# Shaping a minibinder against a YkgJ family cysteine cluster protein

The target is a YkgJ family cysteine cluster protein from Desulfobacterales, and the sequence used here may cover only one of its domains.

Target sequence: MQHEEIQLSPEQAISAVCLDFRGYSPQTLLFSEILRTLFAGRITYKREPGHAGIWVSDDGGSRLRYLADTDLIEFMCRLILHSDLSSEQLVVLCRRVFQIPSRVAPATDGVRWHIVLETDMAEFQCRRCGRCCRELDYKDGMTAGDAARLETLGRKDVLKWVGITRTGEGKARYRMWVVPGTNQPAGICPFLKQGRTPDQYRCAIHDVKPWICRNYPVSRKHAMMTGCPGFDR

The site is built from helices and loops. One side includes L29 and the loop from R47 to A52, while the other includes R131, E135, M224 and M225, with Y24 and S25 lying between them. The binder is an 84-residue miniprotein that approaches this surface with helix 1, helix 3 and a two-stranded hairpin.

Starting binder sequence: MTKEEKKEKLDILKEILWRLFQKYGFRRKGGKWKPRYSAIDAKEFEELLKNFNINVSSFSKNGAKFEQIIIALEDKIEEIIEEL

A model of the two together, with the target as the first chain:
């Protein structure tokens, strides 16, 4: 079985971990495991049953404060960023956060080290179940680049379903999908079509899928967390 | 309970958590992946969860919210890890 490898500098690995932390609602079990395994003796923590937050101390302190939601995520990001983790600690962190094999590798100059992640995206097979198209809310996921690509390709048939609004800073926001000529949400993606069998679906615009649709899922973890069966055996 | 029995229970609980994520999942909202807040039909998991003292029928008259079930599972997993 062949795996693709991604090499990250220590700074890139920390940045990727913090992106993962910020990309989900607080992953409290993961945070507890990180605190227990990498910060024993530095951070005291306590979870209360039925609560989504964690009581935590400052680094080296003993006084606890309750953190939840964004405050908890930002605490964990600051902690990781400022803890001067060793290469072995950072590998443990990456393995737990990304749930893939990870190792330390020397740089070509022999002085620095990198984290190597062994991704398993080559094992992914879309099962055409239509779940992500029906159940995942991609309304705010279209980019200006996606829209420009559709314009360059002359795909007015797709563009008429794109809602364009200005934010307070004059920046365009592209919403997929709105009923053409209106501001009303289309509901189910208008390009989701029945496949050959009742339990299979296809994308009528597969050739020009927006980036967020084309790159879903980004990992086995992401598929697991969002209900994609594409890694099932 | 022995150390081996605790490890087996952890494996079972993590498998239940995986199956719940796979069936119901997180949803994208406000640029983030958030747990589904609506009630789900957790009936196929009810007996397995009861074996760990998680009674999904007590969470809501109209079915348990996915978030509530995930929190209860995470609480049980942490409890067993603390005992190891």
């Amino acid at each position: 079985m062949q795996h693709e490898e991604i090499q990250l500098s220590p700074e890139q690995a920390i940045s990727a971990v913090c992106l993962d932390f910020r990309g989900y609602s607080p992953q409290t079990l993961l945070f507890s495991e990180i605190l227990r395994t990498l910060f024993a003796g530095r951070i005291t923590y306590k979870r209360e049953p039925g609560h989504a937050g964690i009581w935590v101390s400052d680094d080296g302190g003993s006084r606890l404060r309750y953190l939840a939601d964004t405050d908890l995520i930002e605490f964990m990001c600051r902690l990781i960023l400022h803890s001067d983790l060793s290469s072995e600690q950072l590998v443990v962190l990456c393995r737990r956060v990304f749930q893939i094999p990870s190792r330390v590798a020397p740089a070509t100059d022999g002085v620095r080290w990198h984290i190597v992640l062994e991704t398993d995206m080559a094992e992914f097979q879309c099962r055409r179940c239509g779940r992500c198209c029906r159940e995942l809310d991609y309304k705010d996921g279209m980019t200006a680049g996606d829209a420009a690509r559709l314009e360059t390709l002359g795909r007015k048939d797709v563009l008429k379903w794109v809602g364009i609004t200005r934010t307070g800073e004059g920046k365009a926001r592209y919403r997929m999908w709105v009923v053409p000529g209106t501001n009303q949400p289309a509901g189910i993606c208008p390009f989701l079509k029945q496949g050959r069998t009742p339990d299979q679906y296809r994308c009528a615009i597969h050739d020009v899928k927006p980036w967020i649709c084309r790159n879903y899922p980004v990992s086995r973890k992401h598929a697991m967390m969002t209900g994609c069966p594409g890694f099932d055996r | 309970m022995t150390k081996e029995e605790k490890k087996e229970k952890l494996d079972i609980l993590k498998e239940i958590l995986w199956r719940l994520f796979q069936k119901y999942g997180f949803r994208r909202k406000g640029g983030k992946w958030k747990p589904r807040y609506s009630a789900i039909d957790a009936k196929e998991f009810e007996e397995l969860l009861k074996n760990f003292n998680i009674n999904v029928s007590s969470f809501s008259k109209n079915g348990a919210k996915f978030e509530q079930i995930i929190i209860a599972l995470e609480d049980k997993i942490e409890e067993i890890i603390e005992e190891l």

All structures here are models, so every effect on binding is a prediction rather than a measurement. Each mutant is made from the running best, initially the starting design, and is compared with it. Substitutions are always in the binder.

## Helix 3 and its supporting contacts

The first mutant changes E to N at position 82, and the predicted effect is negative. E82, near the end of helix 3, has no persistent partner on the target, yet with N there the binder cannot be placed confidently. The contacts do not explain this, although asparagine is generally less favorable in a helix than glutamate. The starting design is retained.

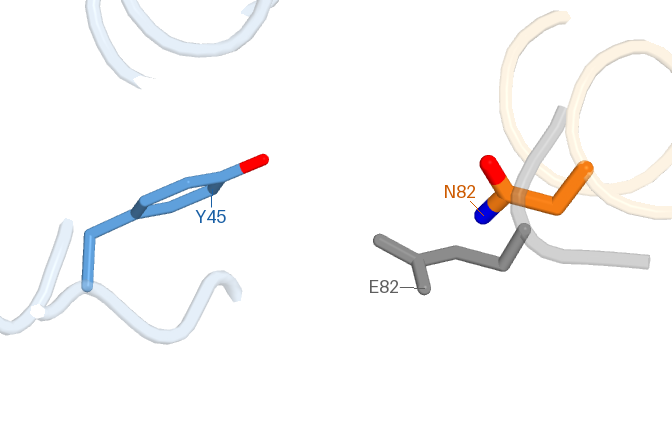
E to N at binder position 82 near target Y45, with the old side chain in gray, the new one in orange and target residues in blue. Only one of the repeated predictions is pictured each time, with dashes for its possible hydrogen bonds; the text follows the consensus of the predictions, so the two can differ.

Changing R to K at position 28 together with W to I at position 33 is predicted to be harmful. In strand 1, R28 lies against target D137 and I212 and forms a salt bridge with D140. In strand 2, W33 makes backbone hydrogen bonds with target G23 and S25, rests against Y24, L136, Y138, H222 and T226, and hydrogen bonds to H222. Lysine keeps the charge, but isoleucine offers neither the broad ring nor its hydrogen bond donor. The mutant has no reliable binding mode, the two effects cannot be separated, and neither substitution is kept.

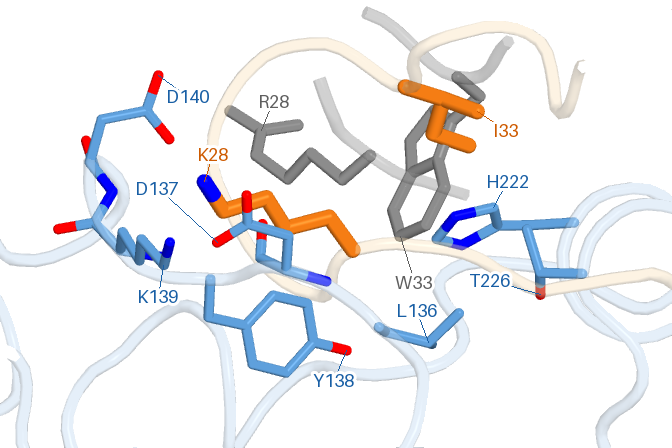
W to I at position 33 and R to K at position 28, overlaid on the earlier pose beside target L136 to D140, H222 and T226.

A mutant with W to F at position 18 and D to Q at position 75 scores below the running best. W18 in helix 1 leans on target M224. D75 in helix 3 pairs with target R47, touches P49 and hydrogen bonds to the backbone of G50. A smaller ring or the missing negative charge could each account for the uncertain placement that follows, and the pair is discarded.

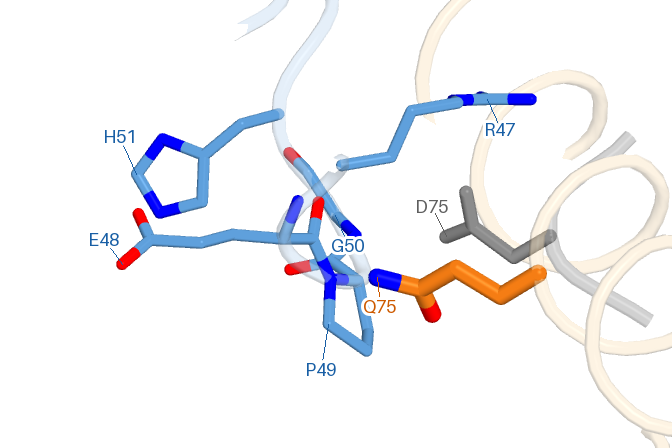
D to Q at position 75, superimposed on the earlier pose with target residues R47 to H51.

The predicted effect is negative for E to F at position 74 combined with E to R at position 78. Originally E74 sits against target L29 and E78 hydrogen bonds to target Y45; the mutant yields no trustworthy complex. Removing acidic groups and adding a positive charge near target R47 may be unfavorable, though the bulk of phenylalanine could also matter. Both glutamates stay.

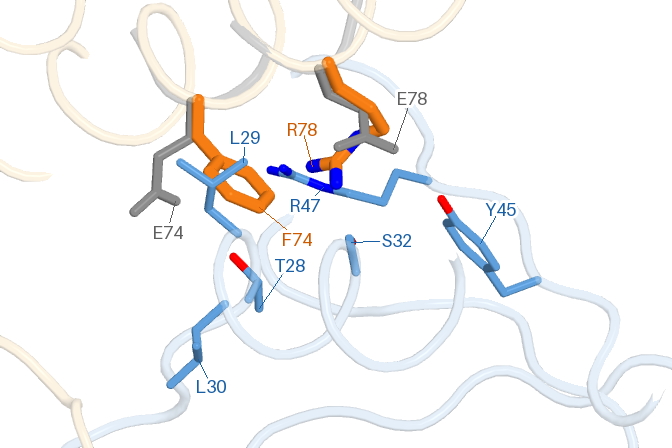
E to R at position 78 and E to F at position 74, laid onto the earlier pose near target T28, L29, Y45 and R47.

With E to F at position 82, the predicted effect is positive, and this mutant becomes the running best. Like glutamate, phenylalanine makes no lasting contact with the target in this model. The gains appear elsewhere: binder R28 forms a backbone hydrogen bond with target L136, and binder E78 a salt bridge with target R47. Since N at this position scores below E, removing the charge cannot be the whole explanation. An indirect effect on how the helix sits is possible.

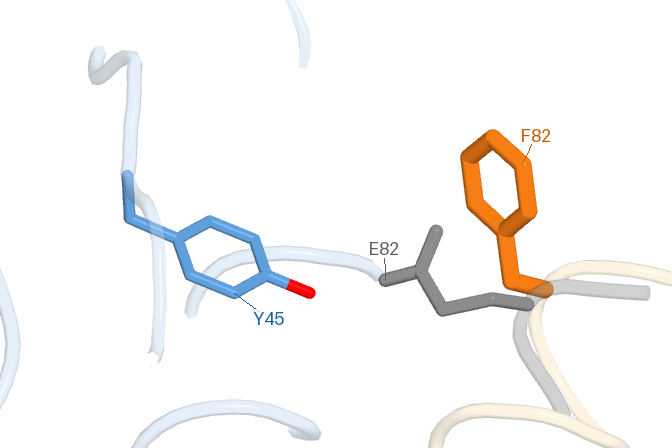
E to F at position 82, shown with target Y45.

## The hairpin and the start of helix 3

On its own, W to F at position 33 is predicted to be very harmful. W33 still joins the backbone of target G23 and S25 and spreads across Y24, L136, Y138, H222 and T226, whereas the F33 mutant has no convincing position on the target. Aromatic character alone appears insufficient. Together with the earlier isoleucine mutant, this suggests that the size and shape of tryptophan matter, and W33 is retained.

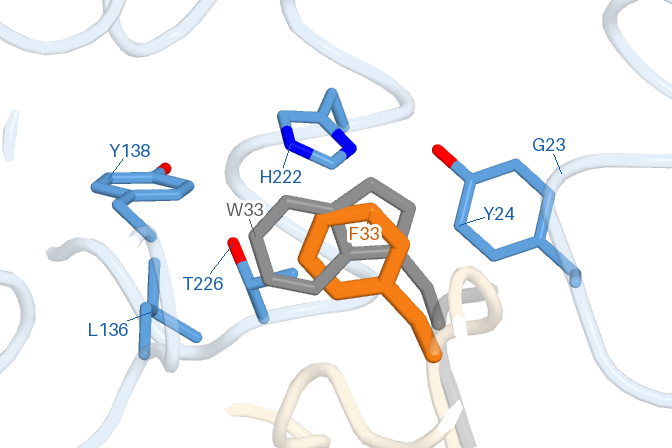
W to F at position 33 among target G23, Y24, L136, Y138, H222 and T226.

Pairing R to H at position 27 with I to D at position 71 scores far below the running best. R27 lies on target L136 and forms a salt bridge with D137, which the shorter, mostly neutral histidine is unlikely to reproduce. I71 covers target G50, H51 and A52, where aspartate would put a charge in place of a nonpolar contact. Either could explain why the model no longer settles on a binding mode, and both are dropped.

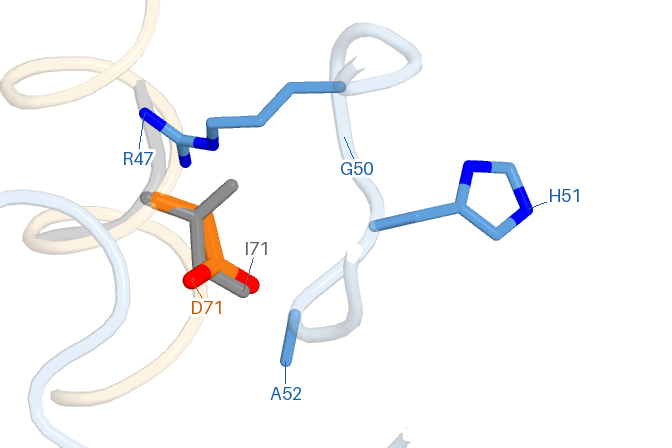
I to D at position 71, placed on the earlier pose next to target R47, G50, H51 and A52.

For G to S at position 31 with E to F at position 67, the predicted effect is strongly negative. G31, in the hairpin turn, hydrogen bonds through its backbone to target D140, while E67 in helix 3 only grazes target A52. Glycine permits backbone angles that serine adopts less readily, so the turn may be disturbed, but the new phenylalanine cannot be excluded as the cause. No dependable complex emerges, and the running best is unchanged.

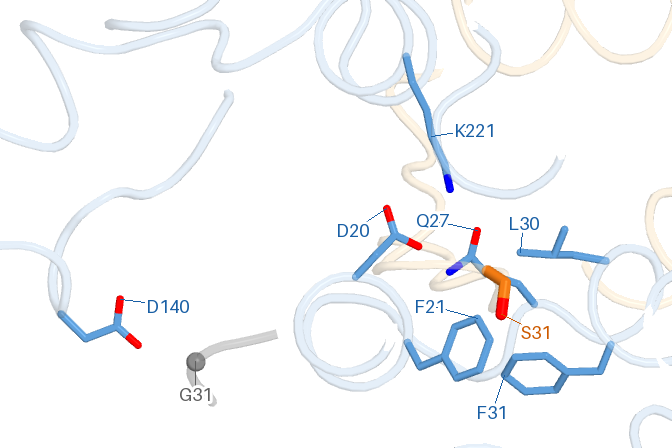
G to S at position 31, overlaid on the earlier pose with target residues including F21, Q27, D140 and K221.

## Helix 1, strand 1 and the contact with L29

Two helix 1 substitutions, E to D at position 15 and Q to G at position 22, are together predicted to be very helpful and are carried forward. E15 has no stable partner, but D15 forms a salt bridge with target R220. G22 keeps the backbone hydrogen bond to target R131 while giving up the glutamine's contacts with G227 and C228.

The binder also shifts. Its R19 meets target M224 and its F21 reaches target Y24 and S25, while binder F26 leaves M225 and binder R28 loses its backbone bond to L136. Removing the side chain at position 22 may let the helix sit closer, although the benefit cannot be assigned to either substitution alone.

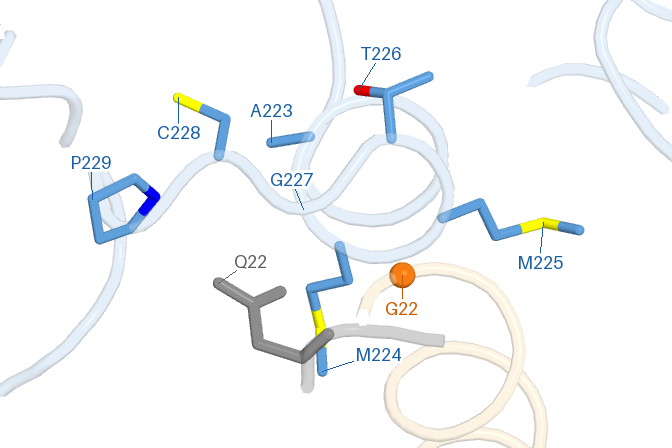
Q to G at position 22 beside the target segment from A223 to P229.

The substitution of I to L at position 77 is predicted to be harmless, but brings no clear gain and is not adopted. Both residues rest on target L29, as expected for similar nonpolar side chains. Elsewhere, binder R19, F21 and E74 gain contacts with target D232, P26 and T28, respectively. Binder G22 loses its bond to target R131, and binder F82, which touches target R36 in the running best, loses that contact.

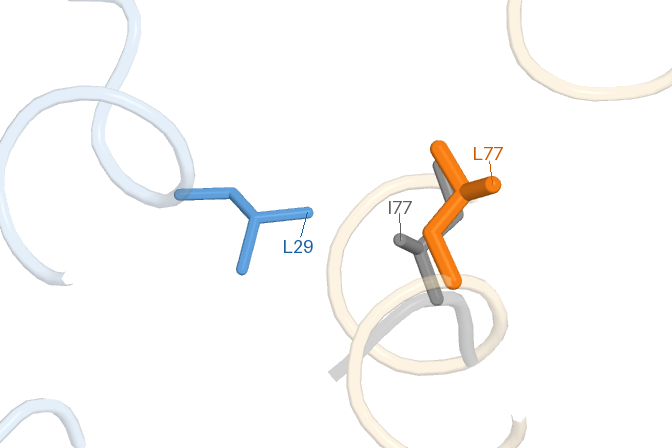
I to L at position 77 with target L29.

A mutant combining F to Y at position 26 and I to M at position 77 scores above the running best and replaces it. F26 has no consistent contact at this stage, whereas Y26 lies against target Y24, L136 and T226 and hydrogen bonds to R131 and E135, a role suited to its added hydroxyl. M77 preserves the contact with L29. Binder K14 also gains a hydrogen bond to target Q99, and binder R36 a salt bridge with target D69. Tyrosine shows the more visible change, but methionine may contribute too.

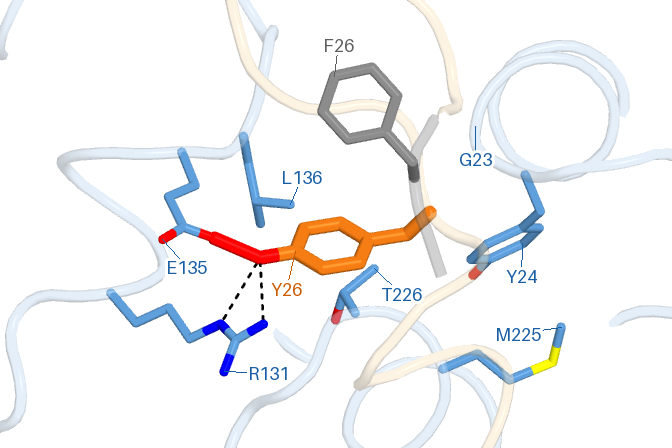
F to Y at position 26, with the old binder laid onto the new pose near target Y24, R131, E135, L136 and T226.

Introducing W to K at position 18 and F to L at position 66 has a strongly negative predicted effect. W18 by now spans target Q99, K221, M224 and M225; K18 replaces all this with a salt bridge to target D232. F66 only brushes target S25, and L66 makes no steady contact. The binder moves, gaining among other contacts a backbone bond between its Y26 and target M225, but losing those of its K14 with Q99, R19 with M224 and F21 with Y24. The loss of broad tryptophan packing is a plausible cause, though position 66 may also affect the binder's fold. The mutant is set aside.

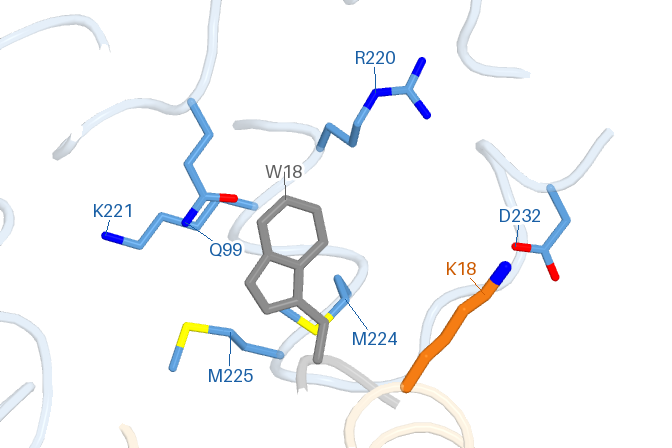
W to K at position 18 near target Q99, K221, M224, M225 and D232.

Changing F to M at position 21 is predicted to be helpful, giving a new running best. F21 touches target Y24, S25, Q27 and M225, while M21 keeps only M225. As the binder repositions, its G22 gains a backbone hydrogen bond with target M224, its G31 gains one with T70, and its Y26 moves from Y24 and L136 to S25. Binder G25 loses its backbone bond with S25. The flexible methionine may permit a better overall fit despite touching less of the target itself.

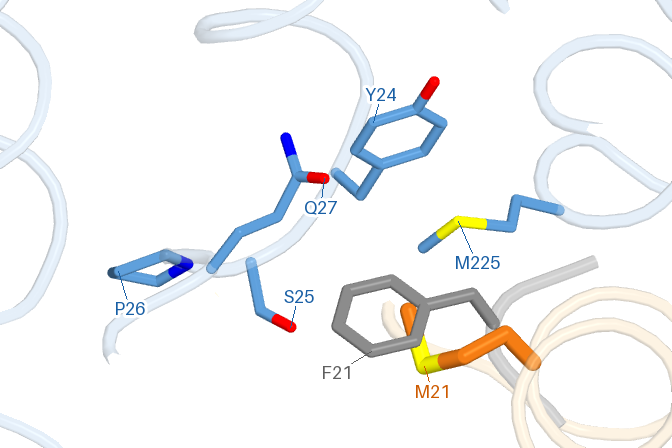
F to M at position 21 with target Y24, S25, P26, Q27 and M225.

Y to E at position 26 is predicted to be harmful, so tyrosine stays. Y26 rests on target S25, but E26 finds no lasting partner. Although binder R27 reaches target L136, binder G22 loses its bond with M224 and binder W33 detaches from D69. The ring may help hold the hairpin and helix 1 in place in a way that a flexible acidic side chain cannot.

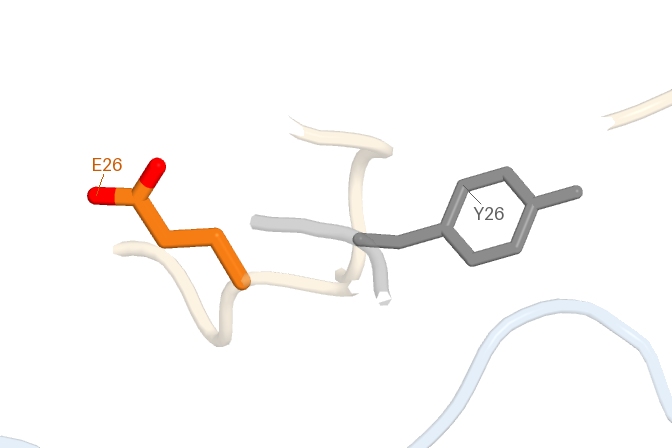
Y to E at position 26, with the old binder laid onto the new pose and no target residue close enough to be drawn.

R to M at position 28 scores below the running best and is not kept. R28 no longer has a steady target contact, and M28 only skims target R22 and D137. Nevertheless, binder Y26, G31 and W33 lose interactions with target S25, T70 and D69, respectively. The direct contacts offer little explanation, so arginine may be supporting the hairpin indirectly.

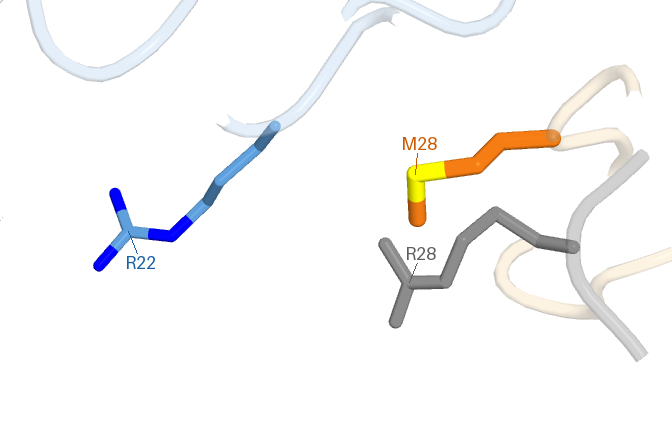
R to M at position 28 near target R22, with the old binder superimposed on the new pose.

## The interface as a whole

The best design overall is the mutant that introduces M21. It carries D15, M21, G22, Y26, M77 and F82, scores far above the starting design, and has a confidently predicted interface.

Final binder sequence: MTKEEKKEKLDILKDILWRLMGKYGYRRKGGKWKPRYSAIDAKEFEELLKNFNINVSSFSKNGAKFEQIIIALEDKMEEIIFEL

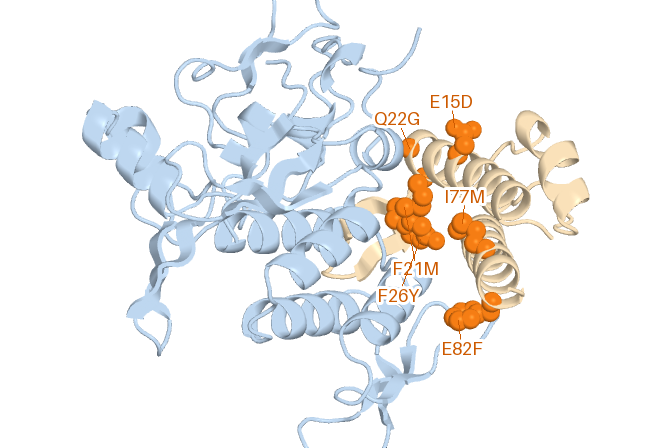
The final complex, with the target in pale blue, the binder in pale orange and side chains that differ from the start as orange spheres.

On helix 1, the predictions favor a large aromatic side chain at position 18 against target Q99, K221, M224 and M225, and a flexible nonpolar one at position 21 against M225. Glycine at position 22, introduced alongside D15, bonds through its backbone to target R131 and M224. In the hairpin, they favor tyrosine over glutamate at position 26, arginine over methionine at 28, and tryptophan at 33, which finally lies against target G23, Y24, S25 and D69. Binder R36 pairs with target E135, although it also sits near the like charge of R131.

On helix 3, the favored pattern is nonpolar residues at positions 71 and 77, facing target G50 and A52 and target L29, respectively, with phenylalanine at 82 against target R36. Acidic residues complete this face, with D75 and E78 pairing with target R47 and E74 hydrogen bonding to target T28.

The clearest substitutions to avoid are a smaller ring at position 33, glutamate at 26, methionine at 28 and asparagine at 82. With less certainty, because they occur only in paired substitutions, the predictions also discourage replacing W18 or G31, putting a charge at position 71, and removing the acidic residues around target R47.